Student: How does a small helical protein grip a site that mixes exposed hydrophobic side chains with charged ones, many of them on loops? The target is a GPW/gp25 family protein from Kordiimonadales.

Target sequence: MVTLEEDIVQSLIILLGTTPGERPMRPDYGCDLHRYLFEELDDSLCRYLRNLIQIAINRYEPRIDLNSVEYRADTAIGLIEFDIVYSVRTTSKVGNIVYPLYLEGGQPA

Starting minibinder: HSIRERLENLREAKRELLPAFRRIQRALGRLDPEASRRAHEEMKRLFRKYGINSREEKREAMEVLIEMARENQ

The predicted pose of the binder on its target:
Amino acid sequence: MVTLEEDIVQSLIILLGTTPGERPMRPDYGCDLHRYLFEELDDSLCRYLRNLIQIAINRYEPRIDLNSVEYRADTAIGLIEFDIVYSVRTTSKVGNIVYPLYLEGGQPA
Amino acid sequence: HSIRERLENLREAKRELLPAFRRIQRALGRLDPEASRRAHEEMKRLFRKYGINSREEKREAMEVLIEMARENQ
Repeated sequence: MVTLEEDIVQSLIILLGTTPGERPMRPDYGCDLHRYLFEELDDSLCRYLRNLIQIAINRYEPRIDLNSVEYRADTAIGLIEFDIVYSVRTTSKVGNIVYPLYLEGGQPA
Repeated sequence: HSIRERLENLREAKRELLPAFRRIQRALGRLDPEASRRAHEEMKRLFRKYGINSREEKREAMEVLIEMARENQ
């Protein structure tokens, strides 16, 4: 049995890992992050992906208030990490997850 | 500009690329960054193997893979 806080984390991971259209009954459920996995990582892409994450969470995780989505990017290895901070509406507890994506960047080191 | 060659390469590549894409999806669903990194590198290797090298070719390949993943819940 999972706690409310654990269930919310799992729901966020599922949401962010689901491609829109993958769920026939809910065709706009998800977050279109996979389309960009082989795009070159730059600041405008980071901001665009952050916005996609914000929109998806606000639309499909009603148990939280989304406080922030910040990111750190390492363009040399093509890694972006989203730090997602939220408050659980029923308990007022603050939670966070770090969601990592590897994209194209990864210049030879 | 051989669109036929590109489509043929994507068709032959699907047998390897779709499982590699699904490994990325599973690793992200577990928040497993090392598995994600490994699956991403494998997919880069397969893109090179099948001559999917330009930005445009990779975009087309990703569109096809996403569509295939939708069909296979």

Tutor: It has to cover the greasy parts without burying charges unpaired. In the starting design, binder helices 3 and 4 surround target F38, while helix 2 lies against target H34, L37 and Y99. Target glutamates such as E22, E39 and E104 offer negative charge. Every structure and binding effect here is computed, and none is measured.

Student: Taking the start as the baseline, what does L31R+F47Y do to the binder?

Tutor: It scores below the baseline. Loop residue L31 originally touches target I13 and Y99, and F47 in helix 3 rests on target F38. The variant has no reliable placement, so its contacts are unknown. Adding charge or a hydroxyl at these hydrophobic contacts may be costly.

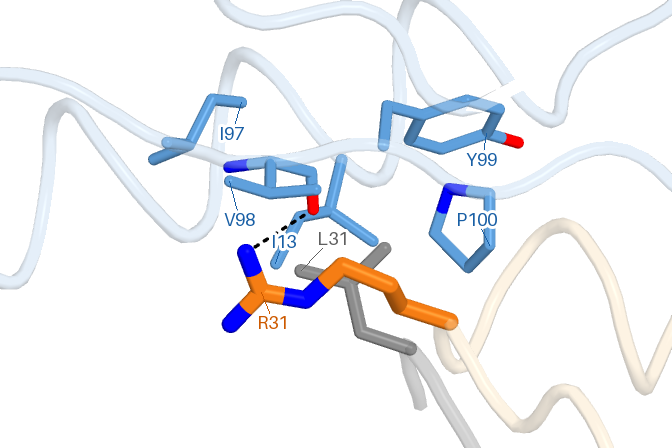
L31R near target I13 and Y99, with the old side chain gray, the new one orange and target residues blue. Dashes in these pictures mark polar contacts in a single prediction; the discussion ignores those that don't recur across predictions.

Student: What about R37Y+M43L+M62I+R70A?

Tutor: Computed binding goes down. Binder Y37 still meets target Y102, and L43 still meets F38. In helix 4, I62 trades target L37 for R35, while A70 loses the arginine's hydrogen bond to the target P20 backbone. That loss could matter, but no substitution is tested alone.

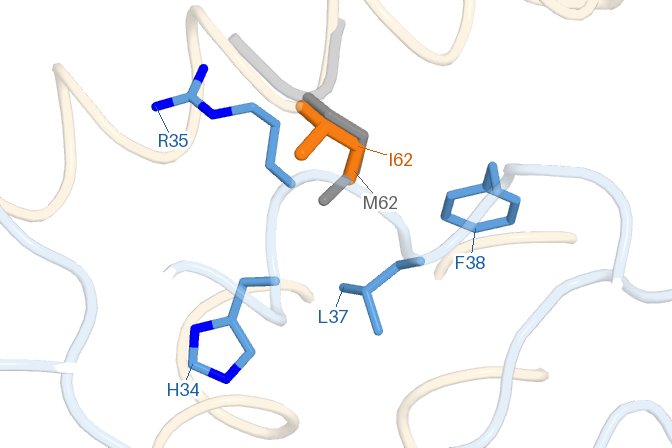
M62I beside target H34, R35, L37 and F38.

Student: And Q25L+L31T+H40F+R70H?

Tutor: This also scores below the baseline, with no dependable bound structure. Binder H40, in helix 3, normally hydrogen-bonds to the backbone of target L37 and Y102, which a phenylalanine ring cannot do. The other substitutions could contribute just as much.

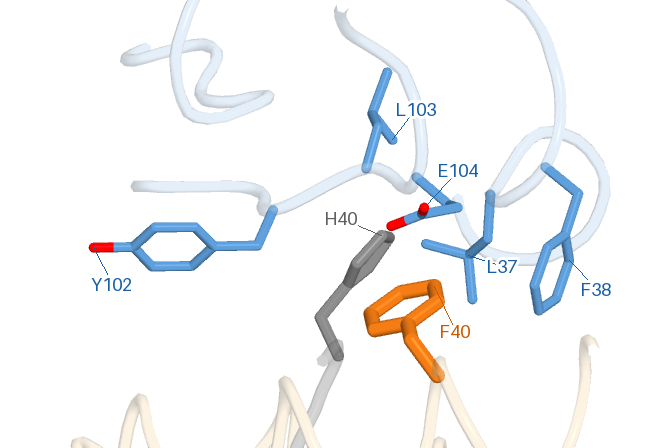
H40F among target L37, F38, Y102 and L103.

Student: How does L28K+I66Y fare?

Tutor: Computed binding falls sharply, and the placement is uncertain. Binder L28 in helix 2 lies on target Y99 and L101, and I66 in helix 4 fits against T19, H34 and R35. Lysine may bury a charge, or tyrosine may be too bulky.

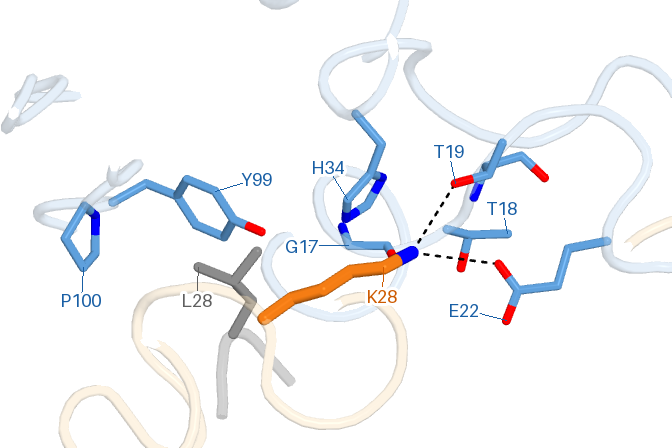
L28K near target H34, Y99 and P100.

Student: What happens with H40Y+R59L?

Tutor: It scores far below the baseline, again without a trustworthy pose. Leucine cannot keep the salt bridge from binder R59 in helix 4 to target E39, and tyrosine puts a larger ring at 40. This step cannot separate their effects.

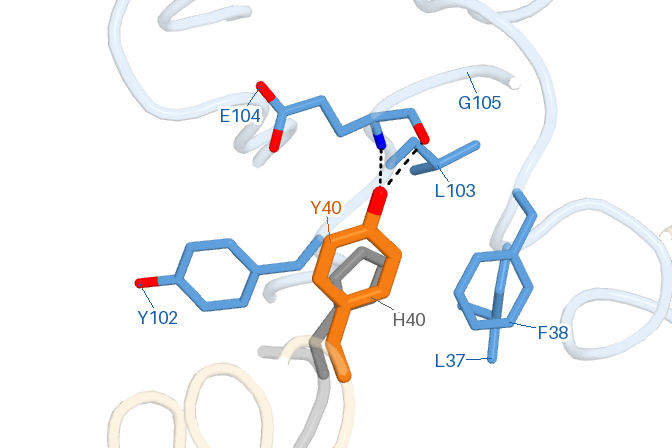
H40Y beside target L37, F38, Y102 and E104.

Student: What does Q25K+P33K give?

Tutor: Computed binding goes up greatly, and this becomes the baseline. Binder K25 in helix 2 keeps the glutamine's contact with target H34 and adds a salt bridge to E22. In helix 3, P33 touches only target P100, whereas K33 also lies along L79 and Y102 and pairs with E81. Lysine probably suits both places because its hydrocarbon stem can pack while its charged tip reaches an acid.

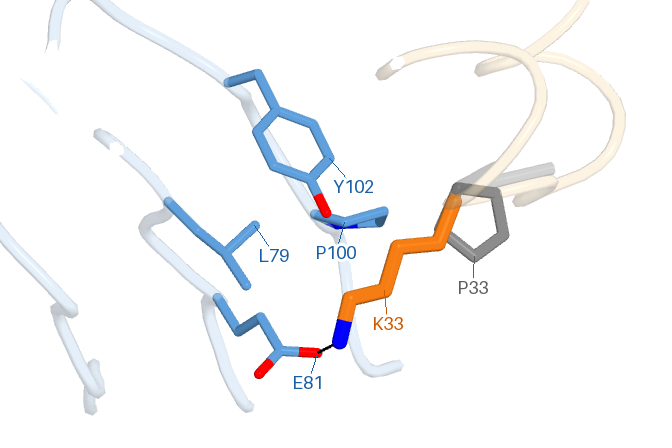
P33K with target L79, E81, P100 and Y102.

Student: From there, what about H1P+K25R+M62I+R70A?

Tutor: It scores about level, so the baseline stays. Binder R25 keeps the bridge to target E22 and adds hydrogen bonds to H34 and the G17 backbone. However, A70 gives up the bond to target P20, and binder F21 loses target H34 and L37. I62 picks up target R35, and P1 has no lasting contact. Gains and losses may cancel.

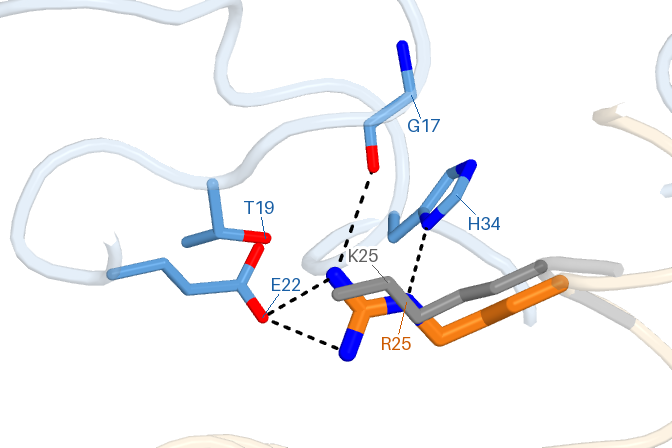
K25R with target G17, T19, E22 and H34.

Student: And H40Y+M43L?

Tutor: Computed binding is essentially unchanged, and neither is kept. Binder Y40 retains the histidine's packing and its bond to the target L37 backbone, exchanging the Y102 bond for bonds to the L103 and E104 backbone. L43 stays on target F38. Tyrosine can therefore fit here, which casts suspicion on R59L in the earlier drop, although the baseline differs.

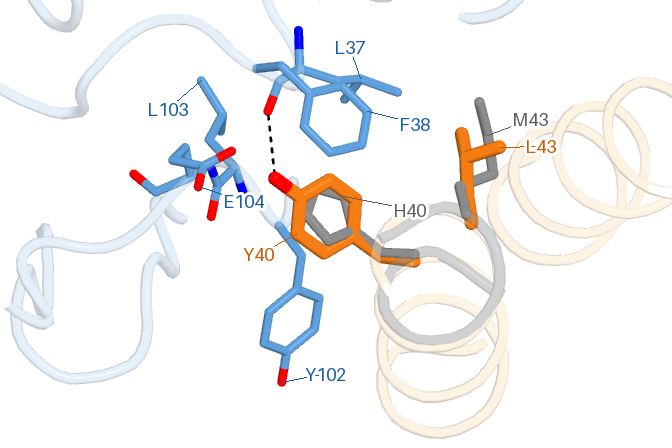
H40Y+M43L around target L37, F38, Y102, L103 and E104.

Student: What comes of M43L+K44R?

Tutor: The pair scores above the baseline and is carried forward. Both helix 3 positions still touch target F38, and R44 adds a salt bridge to target E104 that the lysine lacks. Arginine's longer reach is a plausible cause, though leucine may share the credit.

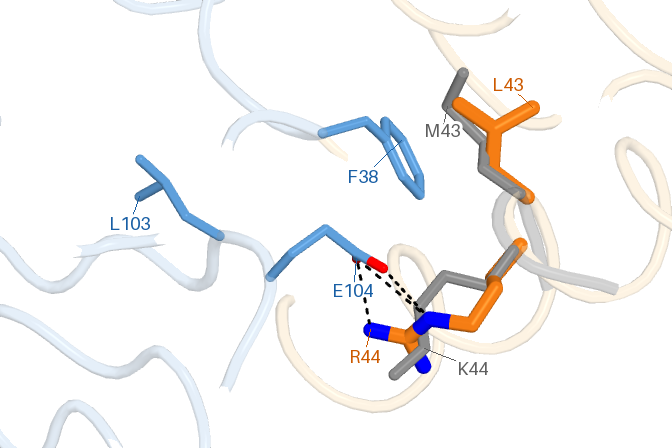
K44R+M43L beside target F38, L103 and E104.

Student: What about L10N+M62I?

Tutor: Computed binding holds roughly steady, so the baseline stands. Binder position 10, in a loop, stays clear of the target with either residue. I62 keeps target F38 and swaps L37 for R35, apparently an even trade between hydrophobic side chains.

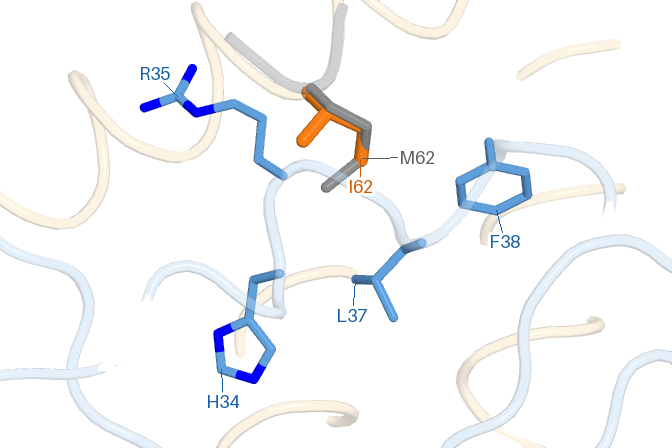
M62I next to target H34, R35, L37 and F38.

Student: How about L31V+R37M+R44Y+F47H?

Tutor: It scores far below the baseline and has no well-defined pose. Tyrosine at binder 44 cannot form the salt bridge with target E104, and histidine at 47 offers F38 a more polar partner. The side chains facing target I13 and Y102 also shrink, so the cause remains open.

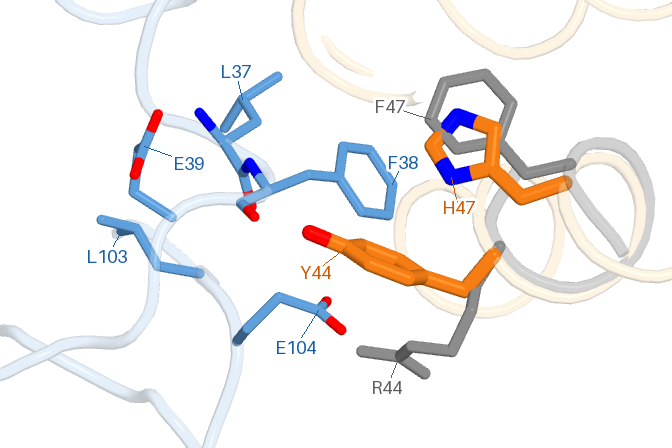
R44Y+F47H near target F38 and E104, with the variant laid onto the earlier design's pose.

Student: And K25E+H40Q?

Tutor: Computed binding goes down steeply. Binder E25 still touches target H34, but now puts a negative charge beside E22, replacing attraction with likely repulsion. Q40 keeps the histidine's backbone bonds but loses target L103, and binder K58 loses its bridge to E104. The charge reversal is a natural suspect, though it is not isolated.

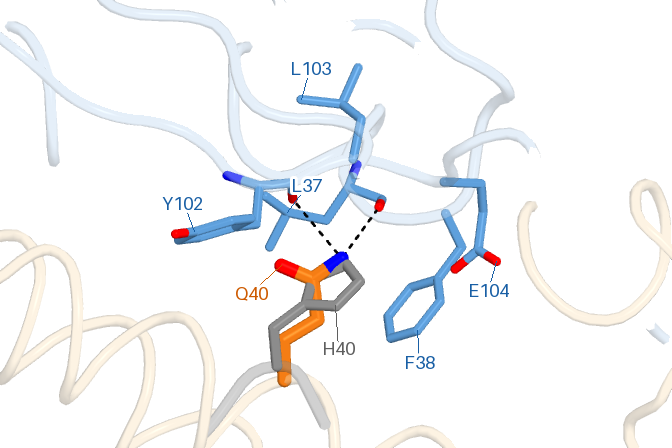
H40Q among target L37, F38, Y102 and L103.

Student: What does L28V+G29P+K33G+H40N do?

Tutor: That scores far below the baseline, with no convincing placement. Glycine at binder 33 removes the side chain that reaches target L79, Y102 and E81. Proline at 29 may distort helix 2, while the smaller residues at 28 and 40 may fall short of target P100 and F38.

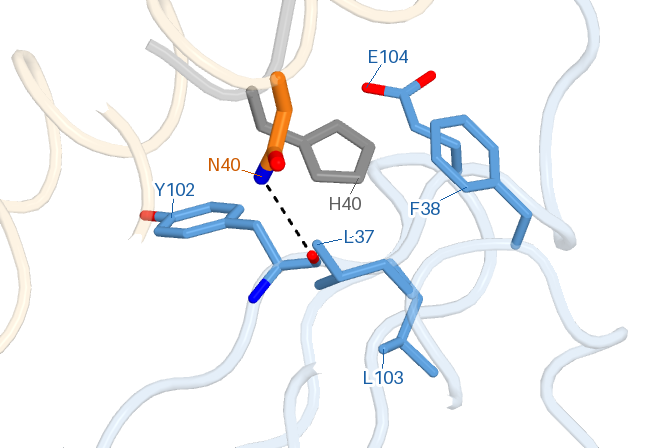
H40N near target L37, F38, Y102 and L103.

Student: What about H1P+R11P+P19G+G29L?

Tutor: Computed binding goes up, giving a new baseline. Binder G29 in helix 2 only grazes target I13, whereas L29 settles against I14, plausibly covering more hydrophobic surface. Binder E63 in helix 4 also gains a salt bridge to target R35. Positions 1, 11 and 19 make no stable contact before or after, so contacts cannot explain any part they play.

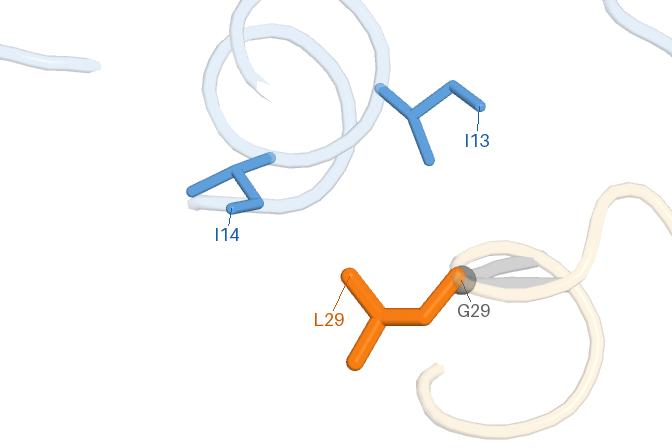
G29L beside target I13 and I14.

Student: How does L43Y+F47L turn out?

Tutor: It scores far below the baseline. Both new side chains still touch target F38, so those contacts alone don't explain it. Moving the aromatic ring along helix 3 may shift the fit, since binder K33 loses target L79 and Y102, and F21 loses L37.

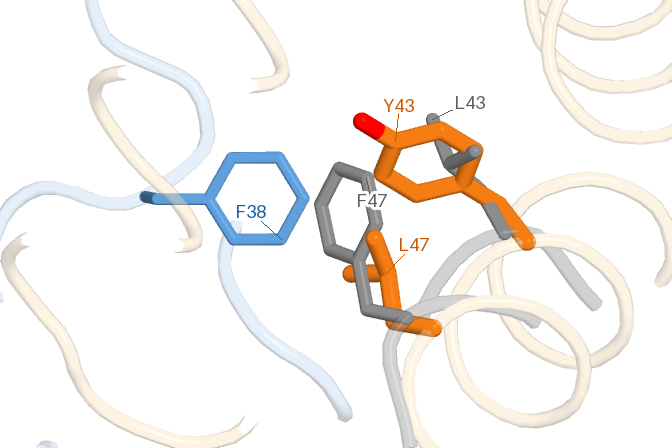
F47L+L43Y around target F38.

Student: And L31I+E63Q?

Tutor: Computed binding stays about the same, and the baseline is retained. Binder I31 keeps target I13 and Y99 and adds P100, while L28 loses Y99. Q63 gives up the salt bridge and hardly reaches target R35, so that bridge seems dispensable, or its loss is offset.

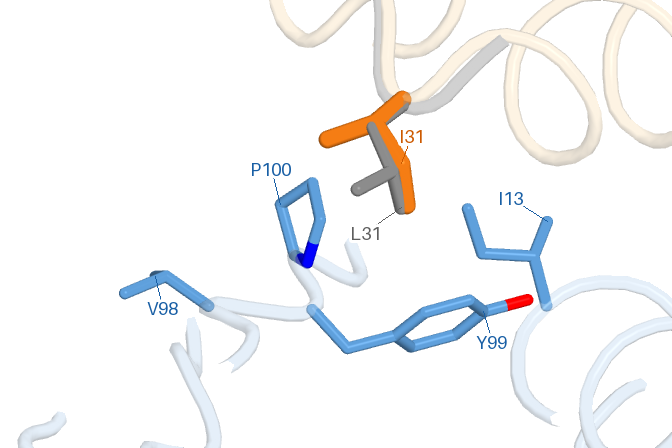
L31I with target I13, V98, Y99 and P100.

Student: Which design comes out best overall?

Tutor: The one carrying Q25K+P33K, M43L+K44R and H1P+R11P+P19G+G29L. It scores far above the start, and its interface is confidently predicted.

Final sequence: PSIRERLENLPEAKRELLGAFRRIKRALLRLDKEASRRAHEELRRLFRKYGINSREEKREAMEVLIEMARENQ

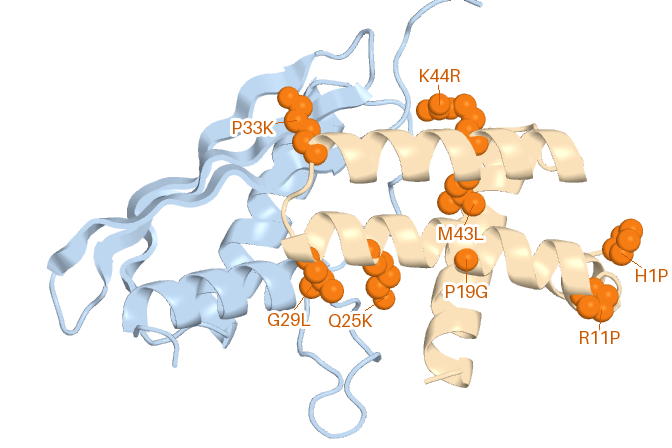
The final complex, with the target pale blue, the binder pale orange and side chains that differ from the start as orange spheres.

Student: So what does this target want from a binder?

Tutor: The predictions favor hydrophobic coverage bordered by long, positive side chains. Target L37 and F38 are enclosed by binder F21, I24, L43, F47 and M62, with isoleucine tolerated at 62. Binder L28, L29 and leucine or isoleucine at 31 cover target I13, I14, Y99 and P100, while I66 fits against T19, H34 and R35. Position 40 suits a ring that both packs and hydrogen-bonds to the target backbone: histidine or, in one setting, tyrosine.

For charge, they favor binder lysine or arginine at 25 facing target E22, K33 facing E81, R44 and K58 facing E104, and R59 facing E39. They weigh against an acid at 25, charges at 28 or 31, stripping the positive side chains from 33, 44 or 59, and moving the aromatic ring from 47 to 43. Each of those warnings comes from combined substitutions, so it is an inference about any single position.